Interviewer: The target is the flagellar secretion chaperone FliS from Pseudomonadota: MNGLQAYQRVNTQTSIVDADPHKLIQLLYDGALERINMAKARMQAKDFEGKGRLISKTMEIVGGLRSFLDFEKGGELAERLETLYDYMERTLFEANRYNDAAKLDEVARLLRQIKEGWDGIRGEVLSGQQAAV

The starting nanobody, numbered sequentially, is: QVQLQESGGGLVQAGGSLRLSCAASGSDLKNGIFGWYRQAPGKEREFVAAIMGNGVALYADSVKGRFTISRDNAKNTVYLQMNSLKPEDTAVYYCAVMLSLNSNGLYWGQGTQVTVSS

In silico complex, binder last:
Amino acid sequence: MNGLQAYQRVNTQTSIVDADPHKLIQLLYDGALERINMAKARMQAKDFEGKGRLISKTMEIVGGLRSFLDFEKGGELAERLETLYDYMERTLFEANRYNDAAKLDEVARLLRQIKEGWDGIRGEVLSGQQAAV
Amino acid sequence: QVQLQESGGGLVQAGGSLRLSCAASGSDLKNGIFGWYRQAPGKEREFVAAIMGNGVALYADSVKGRFTISRDNAKNTVYLQMNSLKPEDTAVYYCAVMLSLNSNGLYWGQGTQVTVSS
């Protein structure tokens, strides 16, 4: 991907130069959110095995995001994200164990907040500046 | 320094299969998120699949059920198995890896052509 693509395709459909890394992270968040939503539906339908598979996959996505953090380069932001991801994994485990849809909603809320904040720091990452925490 | 080399592209009839490989070299690749992207003539580059260091995979809706991404961490190699290929899958396929959140952590291969004839 080159920088000219962001310039020439930055209308309503094409985003900025570093869209692929930003897009990849957003797809991981969206993948987790989708599975949470499906798990809630399975829970309501009393498909507890299907709910469990979806929550487990959600926990794997969050765990992968957690393992991706670079504490030396990410500094305080990486530490804060690690704490949030750890909380999400524990909360997903409890949601699965107790069939607690409210805990699924709590994790979904946190994922949406991180996803929205991610858009705000992207420009600084693309310019080579580190995001302030 | 990370280098990515795709292979396995070529010409295939619709309904056929291809397996792409992406050999990666460099340090500290185990936690990287590898992805496959493609660009058809006259279109924007689009996401196809990604695989996390722990093996979790994600797919674009257009390829779900037909494509499978996998990785062999011992060989630093990522694969894309493409089944039930369609003419609309014709594109240059690029391997990429994201090692960090900034732009210096994203690396691309040079691409391999996949052409699906009807």

Designer: Every structure and binding outcome here is computed, not measured.

Interviewer: Suppose the binder changes from M to L at position 98. What happens to binding?

Designer: Predicted binding stays put, so the parent, our best design so far, stands. This CDR3 methionine lies against target P21, L24, I25 and F68. Leucine loses I25 as the pose shifts, but apparently supplies enough hydrophobic contact.

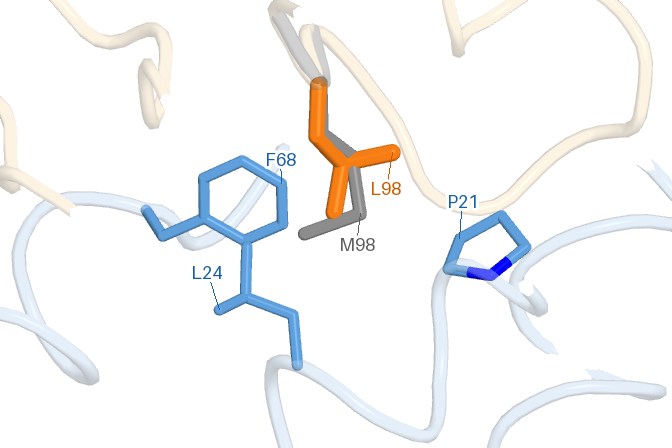
M to L at position 98 near target P21, L24 and F68, with the old side chain gray, the new orange and target residues blue. These views use one predicted model apiece and draw its polar contacts as dashes; some don't hold up in repeat predictions, and the text doesn't count them.

Interviewer: Does L to M at position 101 make a better binder?

Designer: No, it's predicted to be no different, and the parent stays. In a shifted pose, this CDR3 residue keeps target F68 and W118 and adds L81, without evident benefit.

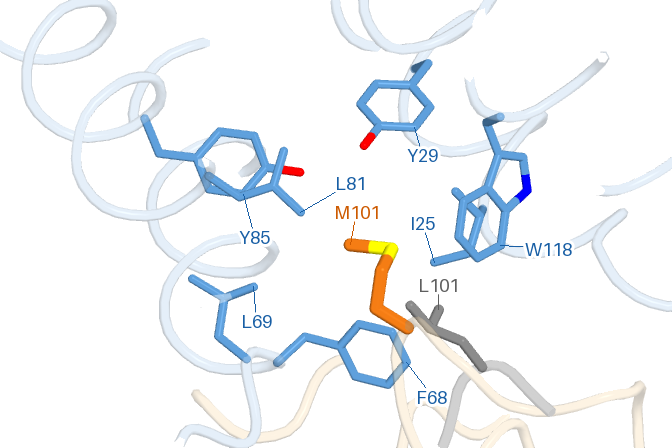
L to M at position 101, near target F68, L81 and W118.

Interviewer: How does I to V at position 33 affect recognition?

Designer: Modelled recognition improves, making this the parent. Both residues contact target L24 and F68 from CDR1, but the pose moves. Binder L101 gains a backbone-to-backbone hydrogen bond with target F68 and contact with L69, while binder N102 meets target D70. The smaller valine may let CDR3 settle closer.

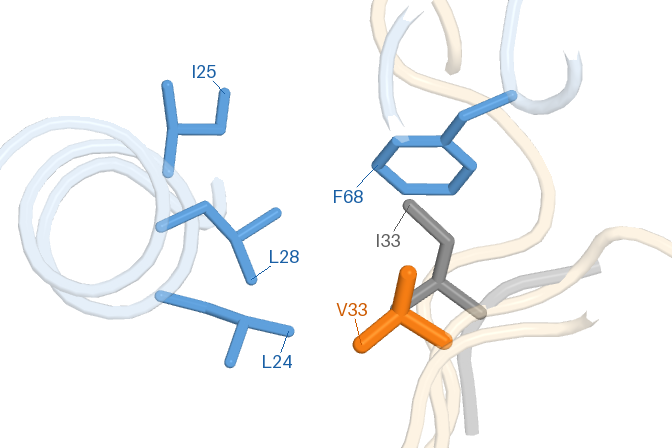
I to V at position 33, near target L24 and F68.

Interviewer: Does it bind better with N to Y at position 102?

Designer: No, worse in the prediction, so asparagine stays. This CDR3 residue hydrogen-bonds to target D70's backbone. Tyrosine bonds to target A78's backbone instead and reaches L69, G74 and L77. The pose shifts, and binder L101 loses its backbone bond to target F68, possibly the price of accommodating the hydroxyl.

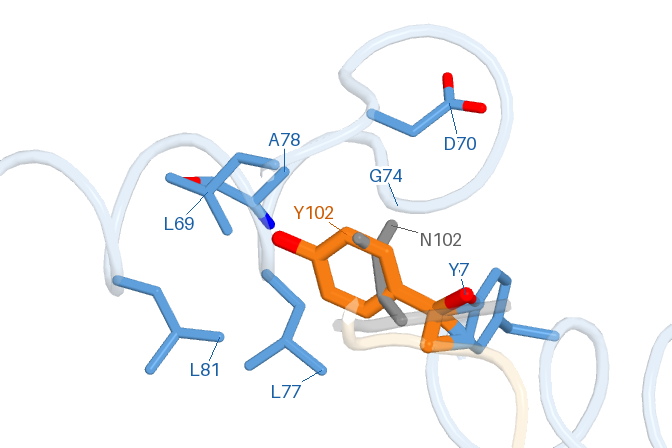
N to Y at position 102, near target D70, L77 and A78.

Interviewer: Is N to Q at position 31 harmful or helpful?

Designer: Harmful, the prediction suggests, and it's dropped. The CDR1 asparagine rests against target S67, whereas glutamine only grazes S67, F68 and L69. The longer amide seems to fit less well.

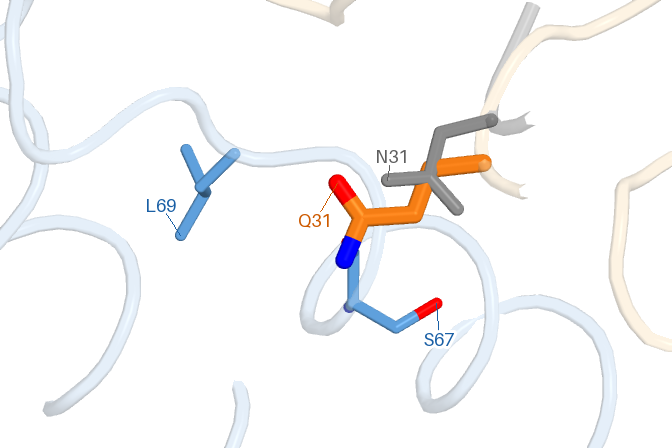
N to Q at position 31, near target S67 and L69.

Interviewer: What happens with N to R at position 102?

Designer: Predicted binding falls sharply, so the parent stands. Arginine trades the hydrogen bond to target D70 for contact with K73, perhaps an unfavorable pairing of positive charges. The pose shifts, separating binder M52 from target L65 and binder L101 from target L69.

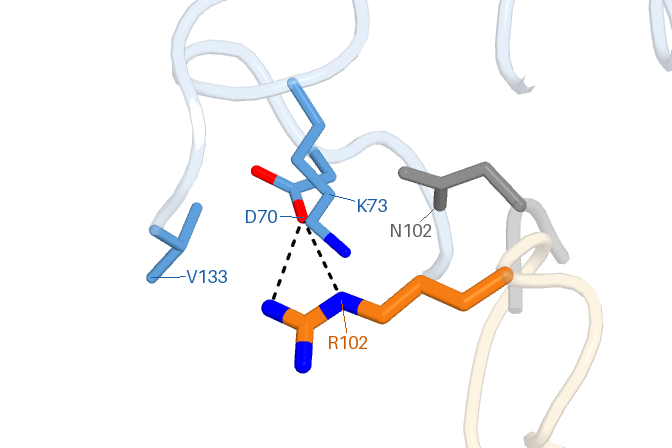
N to R at position 102, near target D70 and K73.

Interviewer: Does L to K at position 99 improve the binder?

Designer: No, computed binding is about the same, and leucine stays. Either side chain merely brushes target F68, which may explain why this CDR3 position tolerates a charge.

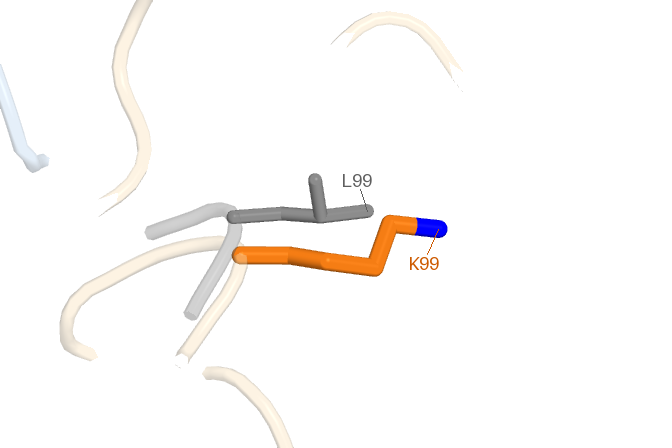
L to K at position 99, with no target residue close enough to draw.

Interviewer: What does M to L at position 52 do to recognition?

Designer: Predicted recognition suffers badly, so methionine stays. From CDR2 it nestles against target L28, G64 and L65, and leucine loses L65. A flexible, unbranched chain probably suits this helical surface better.

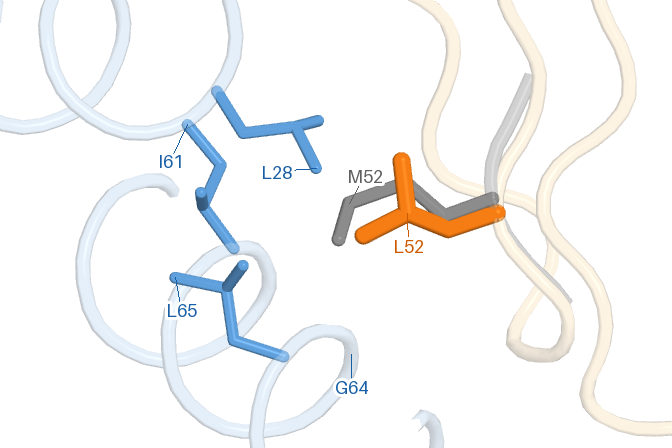
M to L at position 52, near target L28, G64 and L65.

Interviewer: Is binding better with M to F at position 98?

Designer: No, it's predicted to be worse, and the edit is dropped. Both residues touch target P21, L24, I25 and F68, so the contacts don't explain it. The rigid ring may be harder to accommodate.

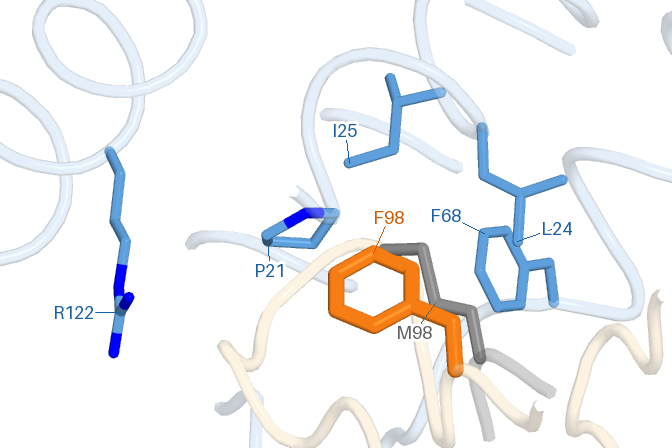
M to F at position 98, near target P21, L24, I25 and F68.

Interviewer: Does N to W at position 31 help or harm?

Designer: It does great harm to predicted binding, so the parent stays. Asparagine contacts target S67, but the tryptophan variant can't be placed reliably. Together with glutamine's result, this suggests larger residues fit poorly here.

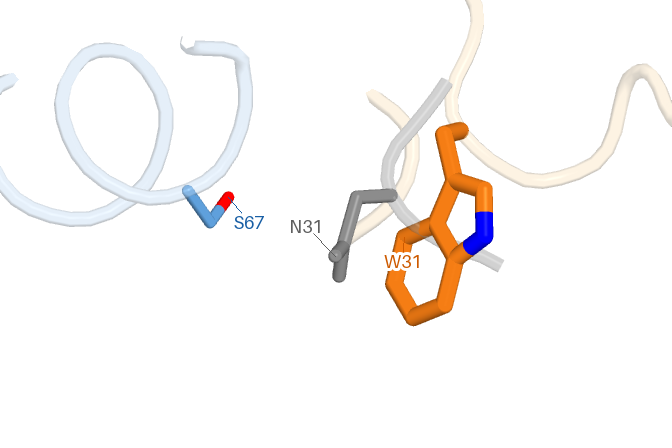
N to W at position 31, near target S67.

Interviewer: Suppose this round introduces S to K at position 103. What follows?

Designer: Expected binding drops steeply, and serine stays. It only skims target R122 and L126 from CDR3. Lysine might repel that arginine, but with no trustworthy pose for the variant, that's a guess.

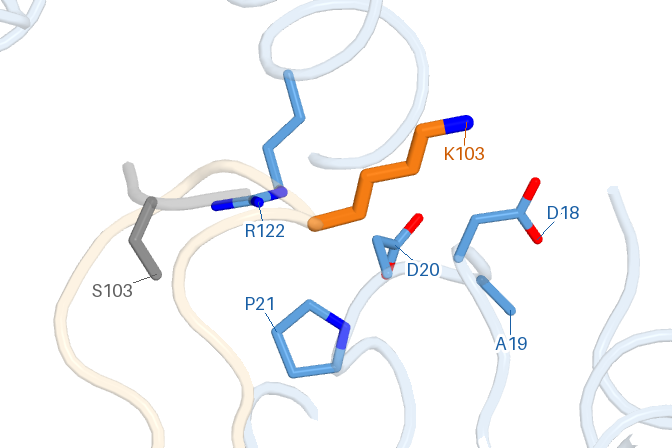
S to K at position 103, overlaid on the parent's pose near target D20, P21 and R122.

Interviewer: Does G to R at position 105 make a better binder?

Designer: Yes, it's predicted to, and it becomes the parent. Glycine lightly brushes target P21 and R122, and arginine just P21. However, neighboring binder N104 gains a hydrogen bond to target R122, so the benefit may come indirectly through CDR3's shape.

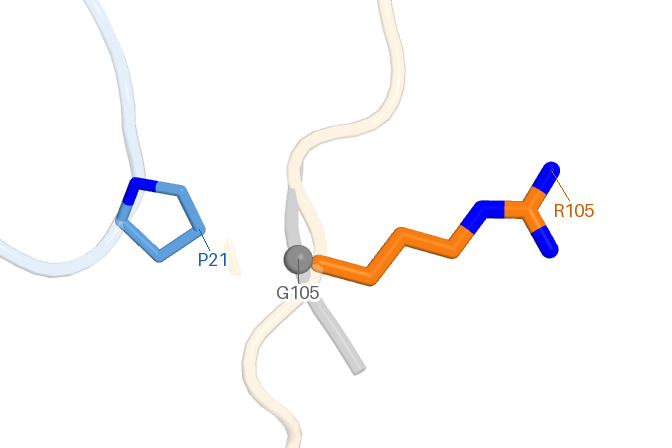
G to R at position 105, near target P21.

Interviewer: How does recognition respond to L to S at position 101?

Designer: Modelled recognition suffers greatly, so leucine stays. In this parent it touches target I25, F68, L69, Y85 and W118 and bonds to F68's backbone. Small, polar serine holds no stable contact, the pose shifts, and binder N102 loses target D70. Leucine appears to anchor the loop.

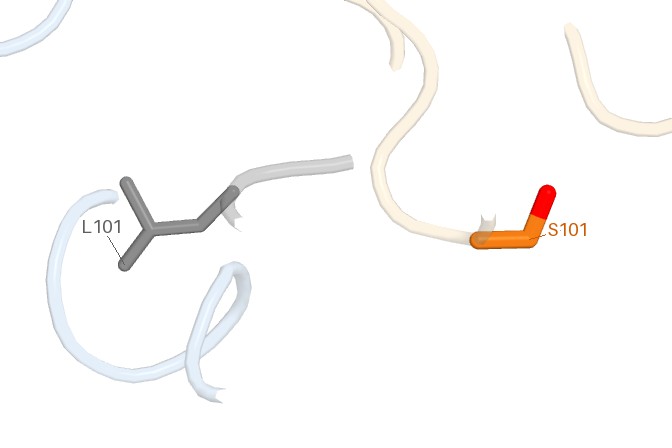
L to S at position 101, with no target residue close enough to draw.

Interviewer: Does it bind better with N to F at position 102?

Designer: Yes, better by prediction, and this is the new parent. Phenylalanine gives up the hydrogen bond to target D70 but still touches it, adding L69, G74, L77, A78, L81 and W118. Burying a ring against this largely hydrophobic patch probably pays. Unlike tyrosine, it also preserves binder L101's backbone bond.

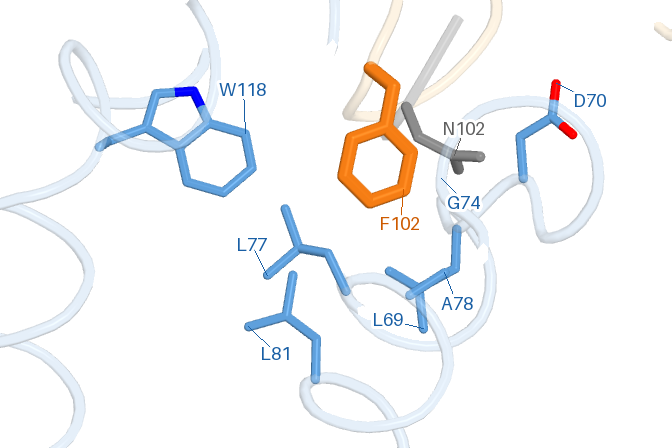
N to F at position 102, near target L69, L77, L81 and W118.

Interviewer: Is L to I at position 101 harmful or helpful?

Designer: Neither, according to the prediction, so the parent stands. Isoleucine retains target I25, F68, W118 and the backbone bond, adding Y29 and L69. Similarly sized hydrophobic residues seem interchangeable here.

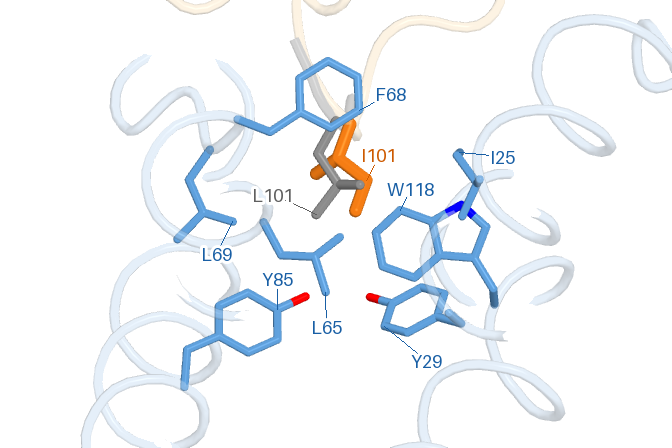
L to I at position 101, near target I25, Y29, F68 and W118.

Interviewer: What happens to binding with F to V at position 102?

Designer: Computed binding decreases greatly, and phenylalanine stays. Of the ring's target partners, valine keeps only G74 and L77. It looks too short to span the patch, and new contacts elsewhere don't compensate.

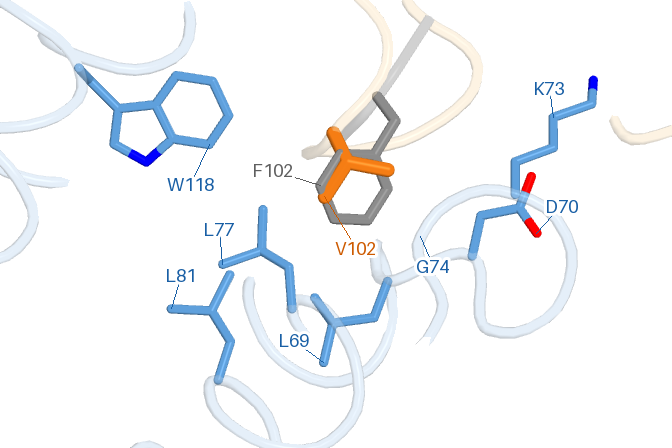
F to V at position 102, near target G74, L77, L81 and W118.

Interviewer: Does M to F at position 52 make the binder better?

Designer: No, it's predicted to be worse, so methionine remains. Both contact target L28, I61, G64 and L65, but with phenylalanine, binder V33 loses target L24. The ring's bulk may disturb nearby packing.

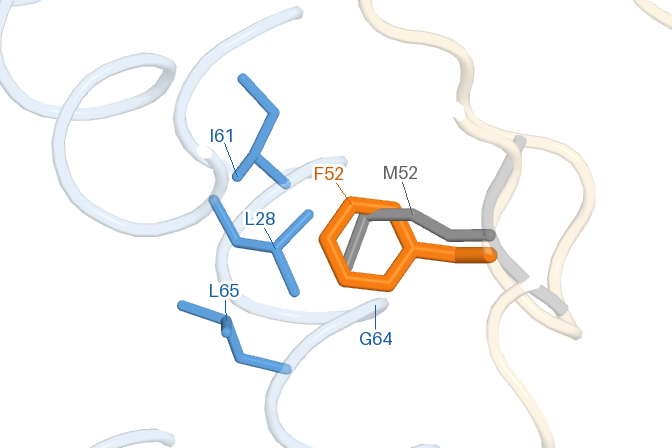
M to F at position 52, near target L28, I61, G64 and L65.

Interviewer: What effect does S to F at position 100 have on recognition?

Designer: Predicted recognition suffers, and serine stays. This CDR3 residue sits against target D70. The ring adds target K73, but binder F102 loses target L69 and D70, suggesting the rings compete for room.

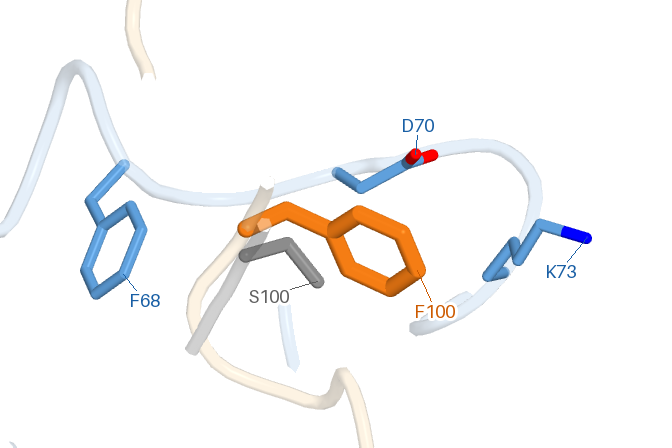
S to F at position 100, near target F68, D70 and K73.

Interviewer: Which design is best overall?

Designer: The one carrying I to V at position 33, G to R at position 105 and N to F at position 102, predicted to bind far better than the start: QVQLQESGGGLVQAGGSLRLSCAASGSDLKNGVFGWYRQAPGKEREFVAAIMGNGVALYADSVKGRFTISRDNAKNTVYLQMNSLKPEDTAVYYCAVMLSLFSNRLYWGQGTQVTVSS

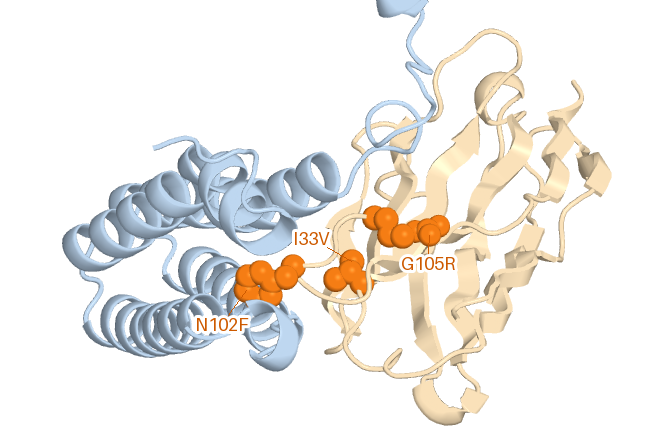
The final complex, with the target pale blue, the binder pale orange and side chains that differ from the start as orange spheres.

Interviewer: What does this target want from a binder?

Designer: The predictions favor well-fitted hydrophobic side chains against its helices. On the binder, that means valine at 33 and methionine or leucine at 98 against target L24 and F68, plus methionine at 52 against target L28 and L65. Binder position 101 suits leucine, isoleucine or methionine, and 102 suits phenylalanine reaching target L77, L81 and W118.

They also favor arginine at binder position 105, perhaps indirectly, and preserving the backbone bond between binder 101 and target F68. On the binder, they argue against enlarging N31, placing phenylalanine at 52, 98 or 100, leucine at 52, serine at 101 or lysine at 103, and using tyrosine, arginine or valine at 102.